# Side-chain preferences at the surface of a plasmid killer protein

The surface covered by the binder is largely helical, with basic and polar side chains bordering a hydrophobic patch. It belongs to the target, a plasmid maintenance system killer protein from Actinomycetes, and the binder is an 86-residue helical miniprotein. All structures are modelled, and computation rather than measurement decides whether a substitution strengthens, weakens or maintains binding.

Target sequence: MRVLFENEELQRAAEDPSYKPKRWSSDILKAYRRKIQFLRSAADERDLRALRSLNLEQLKGDRFGTSSIRLNKQYRLILKFLTEEDGRVVVVIELVDYH

Starting binder: QEYSPRELERRQDRYARRMARVVRREMRRGFTPREIFRMLRREFRDFARRLMREFFDLDDEEEIEDMAVMLMFRVRRILRELRRQQ

The two are predicted to dock like this:
């Protein structure tokens, strides 16, 4: 899928090898980059559901219309899926603490 | 060494195109795609393990298996494209 980012920090963390967000650990950055690569490689949500480490979930309540994938035991990545002219697109919205 | 998403993409694409040629060759010998991917499962996993270690310094079997599955999906997409062009 083509991957879009809600903000510049998320985009740079995925695409600039020399950039680390101030509040992210190295482990979080590595996990984020692995999962972005899975998003790029997948054709749609169906491919992502086959990847056990992602634990793709549809969200409810205040986050209705979004989904999440697991980065590690502590963090998840909030996503939104769109259909555009050239196919399915994923928007990376934010990193959230999952306590 | 710095993480390079462009290099990782090139490595996956080059590998998947090579494996697509292998799958096509075995199909000409009478094997189904399903049989061929089953026979090649270890090959995909070994390459996935190499990529995960090289680019992410990771040795997690669940994530390695997920990378192998993604590589197989990439090969299937390439095969569909090649069939459509011919």
């Amino acid at each position: 899928m083509r991957v879009l980012f809600e903000n510049e920090e998320l985009q740079r963390a995925a695409e600039d090898p020399s950039y680390k967000p101030k509040r992210w650990s190295s482990d979080i950055l590595k996990a984020y980059r692995r999962k972005i690569q899975f998003l790029r490689s997948a054709a749609d949500e169906r491919d992502l559901r086959a990847l056990r480490s992602l634990n793709l979930e549809q969200l409810k309540g205040d986050r209705f219309g979004t989904s999440s994938i697991r980065l590690n035991k502590q963090y998840r990545l909030i996503l939104k899926f769109l259909t555009e002219e050239d196919g399915r697109v994923v928007v990376v919205i934010e990193l959230v603490d999952y306590h | 060494q710095e993480y390079s998403p462009r290099e990782l993409e090139r490595r996956q694409d080059r590998y998947a195109r090579r494996m697509a040629r292998v799958v096509r060759r075995e199909m000409r010998r009478g094997f189904t795609p399903r049989e061929i991917f089953r026979m090649l499962r270890r090959e995909f996993r070994d390459f996935a393990r190499r990529l995960m270690r090289e680019f992410f310094d990771l040795d997690d079997e669940e994530e390695i298996e997920d990378m192998a599955v993604m590589l197989m999906f990439r090969v299937r997409r390439i095969l569909r494209e090649l069939r459509r062009q011919q």

Each trial alters the best design so far and is compared with it. Substitution positions always refer to the binder.

## Helix 3 and the N-terminal end

With F to Y at position 73, in helix 3, the binder is predicted to grip the target about the same. The ring still lies against target D47 but leaves A50, and the added hydroxyl brings no evident benefit.

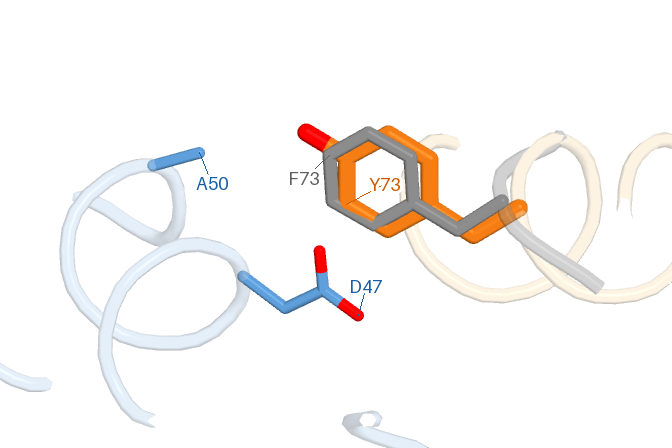
F to Y at position 73 beside target D47 and A50, with the old side chain gray, the new one orange and target residues blue. Each close-up shows one of several predicted models, with close polar atoms joined by dashes; the text goes by what most predictions agree on, which may be fewer bonds.

The variant with E to Q at position 62 shows unchanged predicted binding. Both side chains rest against target R52 and S53, so the charge seems dispensable here.

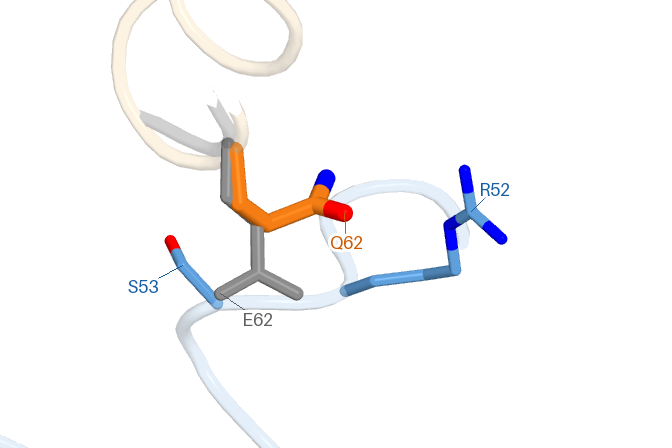
E to Q at position 62, with target R52 and S53.

If E to Y at position 62, F to S at 73 and R to Q at 77 are combined, affinity will probably decrease. Binder Y62 leaves target R52 and S53, while S73 trades ring packing for a hydrogen bond to target D47. Binder Q77 loses arginine's salt bridge to target D47 and its hydrogen bond to the S41 backbone. These losses are plausibly costly, but none is isolated.

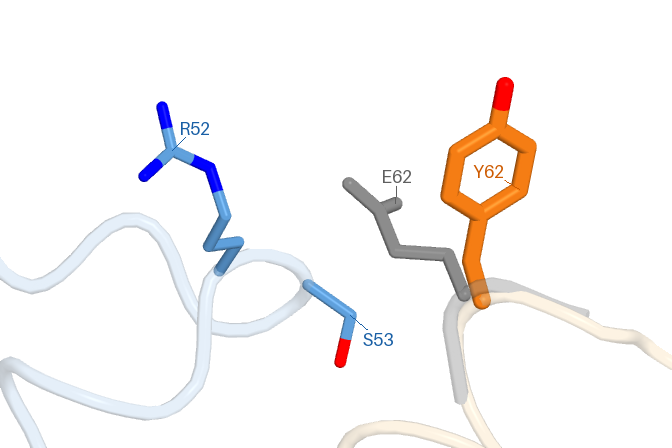
E to Y at position 62, with target R52 and S53.

With E to D at position 2, in the N-terminal loop, the modelled grip is about the same. The shorter side chain only grazes target P17, suggesting that this contact contributes little.

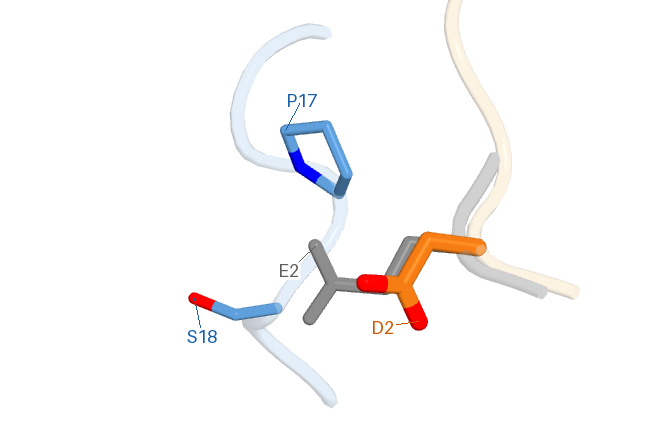
E to D at position 2, with target P17 and S18.

The variant with P to M at position 5, in helix 1, shows unchanged computed binding. Methionine exchanges proline's contact with target E15 for I36 and R40, while binder F56 and M70 each lose some packing, perhaps offsetting any gain.

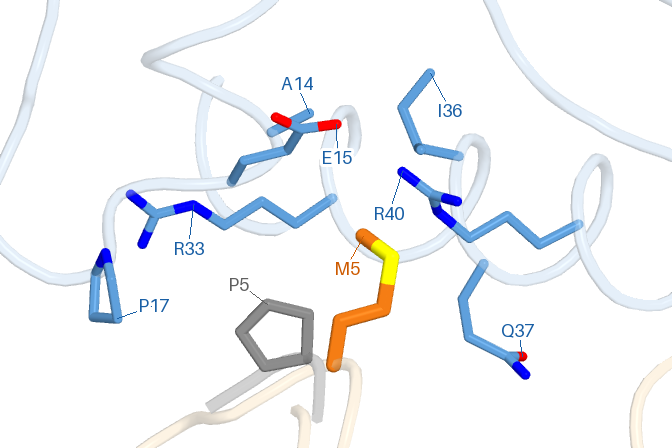
P to M at position 5, with target E15, I36 and R40.

## Around target R34 and S41

Given Q to N at position 12, F to E at 56 and E to Y at 63, affinity will probably fall sharply. Binder N12 loses a faint contact with target Q37 and S41. Binder E56, in helix 2, replaces packing against target R33 and R34 with a salt bridge to R34, while Y63 gives up its R34 bridge to lie against R34 and F38. Ring and acid may each suit their original sites better.

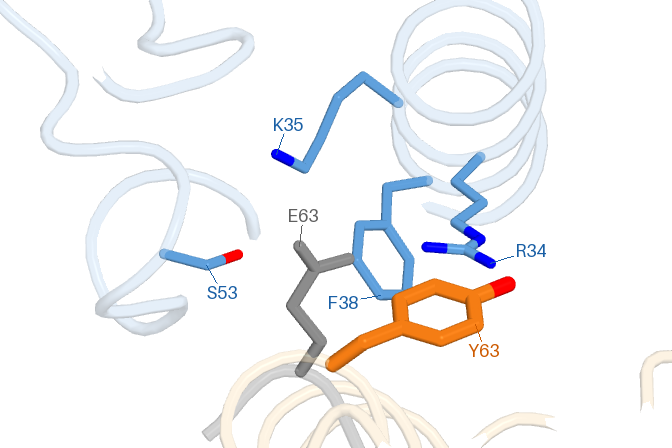
E to Y at position 63, with target R34 and F38.

With R to M at position 74, in helix 3, the binder is predicted to grip better, and this becomes the best design so far. Arginine's hydrogen bond to target S41 gives way to a glancing contact, but binder Q12 now bonds to S41, and binder E9 forms a salt bridge with target R40. Removing a positive charge near a basic surface may help its neighbours settle.

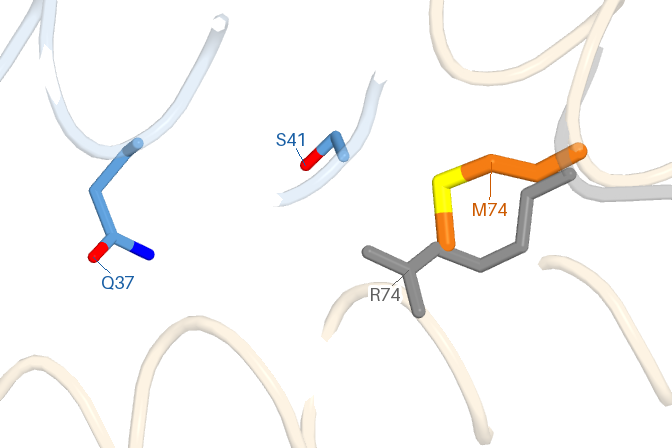
R to M at position 74, with target Q37 and S41.

The variant with E to V at position 2, Q to L at 12 and M to R at 74 shows reduced predicted binding. Binder V2 keeps the contact with target P17, L12 leans on target Q37, and R74 takes back the bond to target S41 from position 12. Reversing the previous gain is a likely cause.

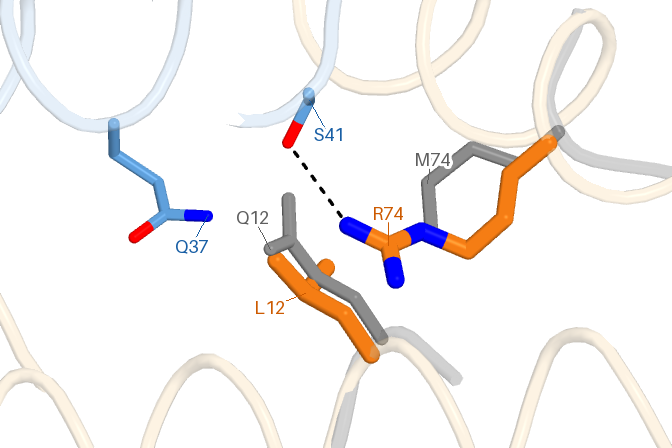
Q to L at position 12 and M to R at 74, with target Q37 and S41.

If L to V at position 8, L to E at 58 and V to T at 69 are combined, affinity will probably increase, and all three are carried forward. Binder V8 and T69 preserve contacts with target Q37 and L51, respectively. Binder E58, in the loop before helix 3, still lies along target R34 and adds a salt bridge. That pairing is an attractive explanation, although the substitutions are not tested separately.

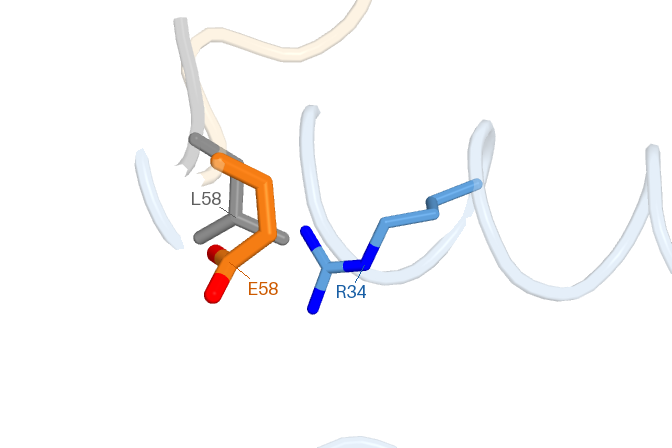
L to E at position 58, with target R34.

## Helix 3 over target F38 and L51

With M to A at position 70, the binder is expected to grip worse. Methionine spreads across target F38, S41, A42 and L51, whereas alanine merely brushes S41 and L51, presumably leaving the hydrophobic patch underfilled.

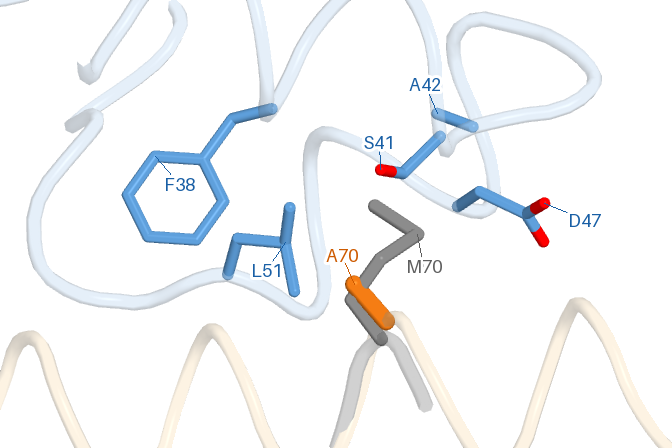
M to A at position 70, with target F38, S41, A42 and L51.

The variant with D to W at position 66 shows greatly reduced predicted binding. Tryptophan reaches target K35 and L54 and keeps a hydrogen bond to S53, but loses aspartate's bonds to the R52 and S53 backbone. Neighbouring binder E62 also loses its salt bridge to target R52. Wider contact apparently cannot replace a small carboxylate fitted to the main chain.

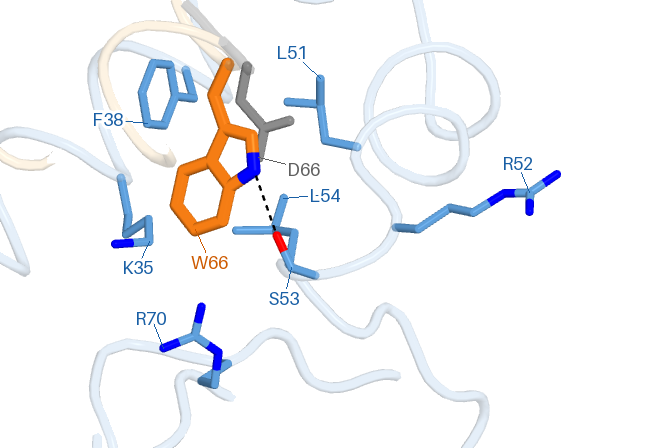
D to W at position 66, with target K35, R52, S53 and L54.

Given F to L at position 73, affinity will probably stay put. Like tyrosine, leucine keeps target D47 and loses A50, so an aromatic ring seems unnecessary.

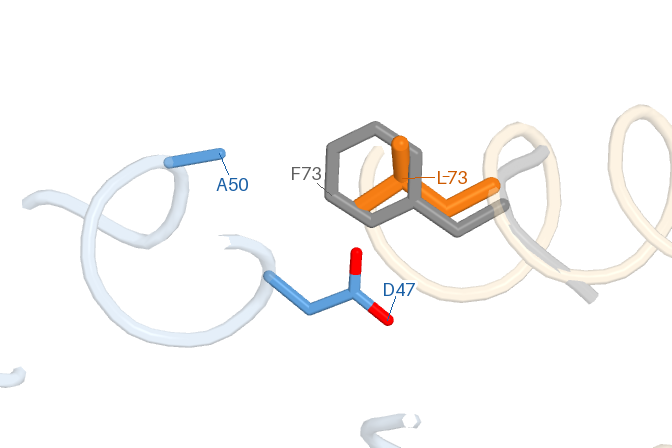
F to L at position 73, with target D47 and A50.

## Helix 1 and the flanks of the interface

With E to F at position 2, Q to V at 12 and M to T at 67, the modelled grip is far worse. Binder F2 makes no lasting contact, and V12 loses glutamine's hydrogen bonds to target Q37 and S41. Binder T67 still meets target F38, though with a smaller, more polar side chain. The responsibility cannot be divided among them.

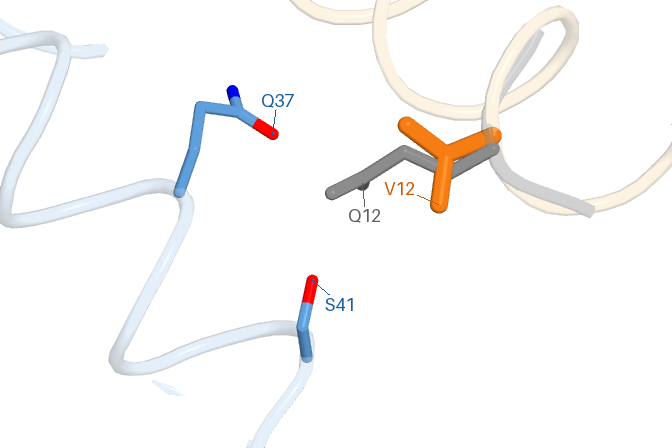
Q to V at position 12, with target Q37 and S41.

The variant with Q to L at position 12 alone shows unchanged predicted binding. Leucine loses the same hydrogen bonds but stays against target Q37, while binder Y3 and E9 bond to target R40 and Q37, respectively. Glutamine's bonds therefore appear replaceable and are unlikely to explain the preceding decline alone.

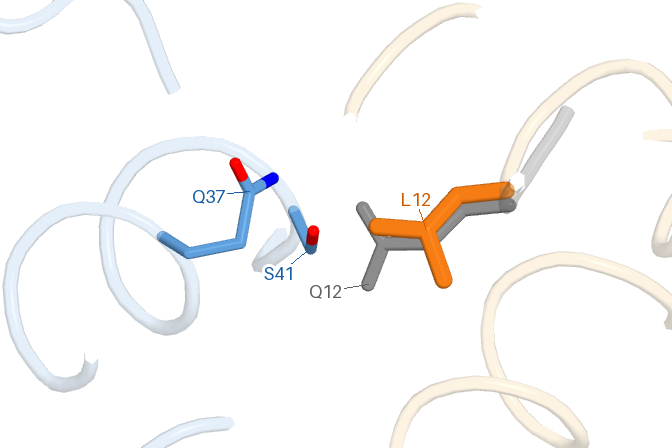
Q to L at position 12, with target Q37 and S41.

If S becomes N at position 4, affinity will probably hold steady. Neither form of this loop residue makes persistent contact with the target.

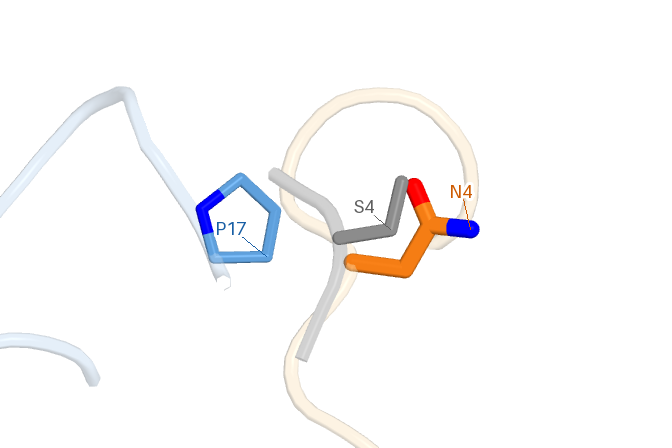
S to N at position 4, with target P17.

With Y to G at position 3, F to Y at 56 and E to L at 63, the binder is predicted to grip worse. Binder G3 loses tyrosine's hydrogen bond to the target A14 backbone and most of its packing against P17 and R33. Binder Y56 keeps target R34 and Q37 but leaves R33, and L63 cannot form glutamate's salt bridges to target R34 and K35. Any of these could contribute.

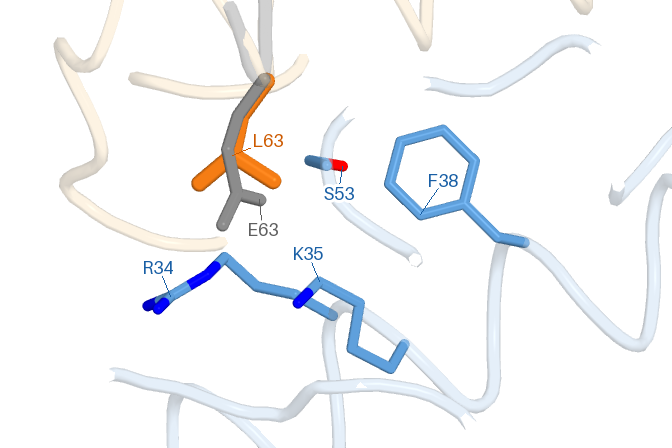
E to L at position 63, with target R34, K35 and S53.

The variant with M to H at position 52, F to L at 56 and E to L at 63 shows much weaker computed binding. Binder H52 leaves target R34, L56 only skims target K30 and R34, and L63 again forfeits the salt bridges. The binder also shifts on the target, suggesting that these positions together hold it in register.

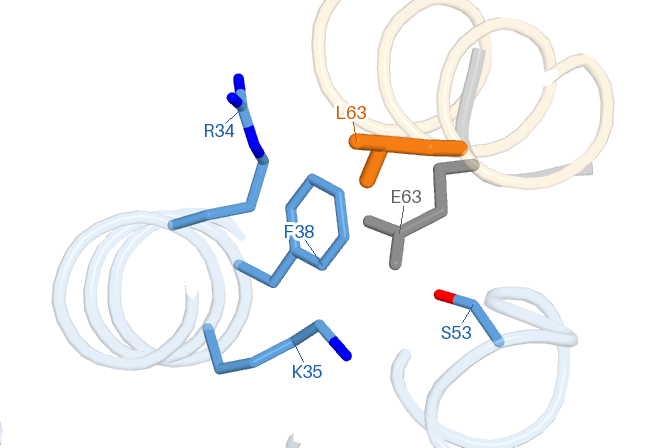
E to L at position 63, with target R34, K35 and F38.

Given E to N at position 2, P to K at 5 and M to S at 74, affinity will probably drop steeply. Binder N2 and S74 lose already faint contacts, and binder Q12 no longer bonds to target S41. Binder K5 leaves target E15 and brings a positive charge close to R40. Since methionine is tolerated there, repulsion is a plausible but unisolated cause.

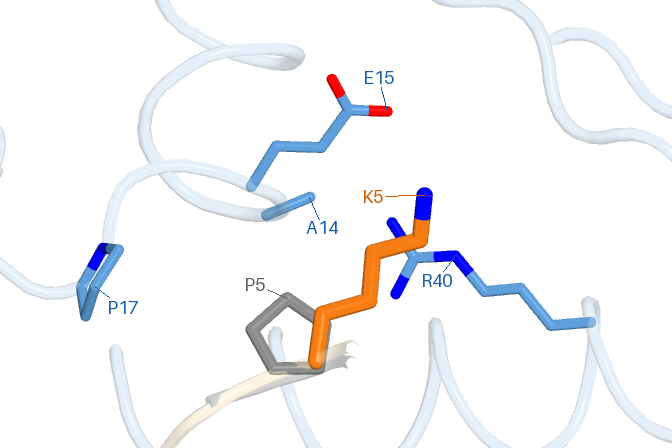
P to K at position 5, with target E15 and R40.

## What this surface asks of a binder

The best design overall carries L to V at position 8, L to E at 58, V to T at 69 and R to M at 74. It is predicted to bind far better than the starting design, with a confidently modelled interface.

Final binder: QEYSPREVERRQDRYARRMARVVRREMRRGFTPREIFRMLRREFRDFARRLMREFFDEDDEEEIEDMATMLMFMVRRILRELRRQQ

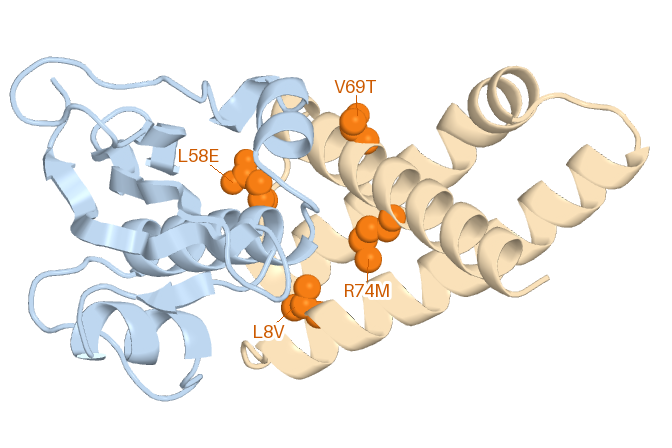
The final complex, with the target pale blue, the binder pale orange and side chains that differ from the start as orange spheres.

The predictions favor a binder anchored by helix 3, with a small acid at position 66 bonding to the target R52 and S53 backbone and a long hydrophobic side chain at 70 covering target F38 and L51. At 74, methionine is preferred to arginine. Combined substitutions suggest, less firmly, acids at 58 and 63 and hydrophobic packing from M52 and F56 around target R34. They also support keeping binder Y3 against target P17 and R33, and binder R77 paired with target D47.

There is latitude for D at binder position 2, N at 4, M at 5, L at 12, Q at 62 and Y or L at 73. The predictions argue against a bulky ring at 66 or truncation at 70 and, more tentatively, against stripping the contacts around target R34 or placing positive charge beside target R40.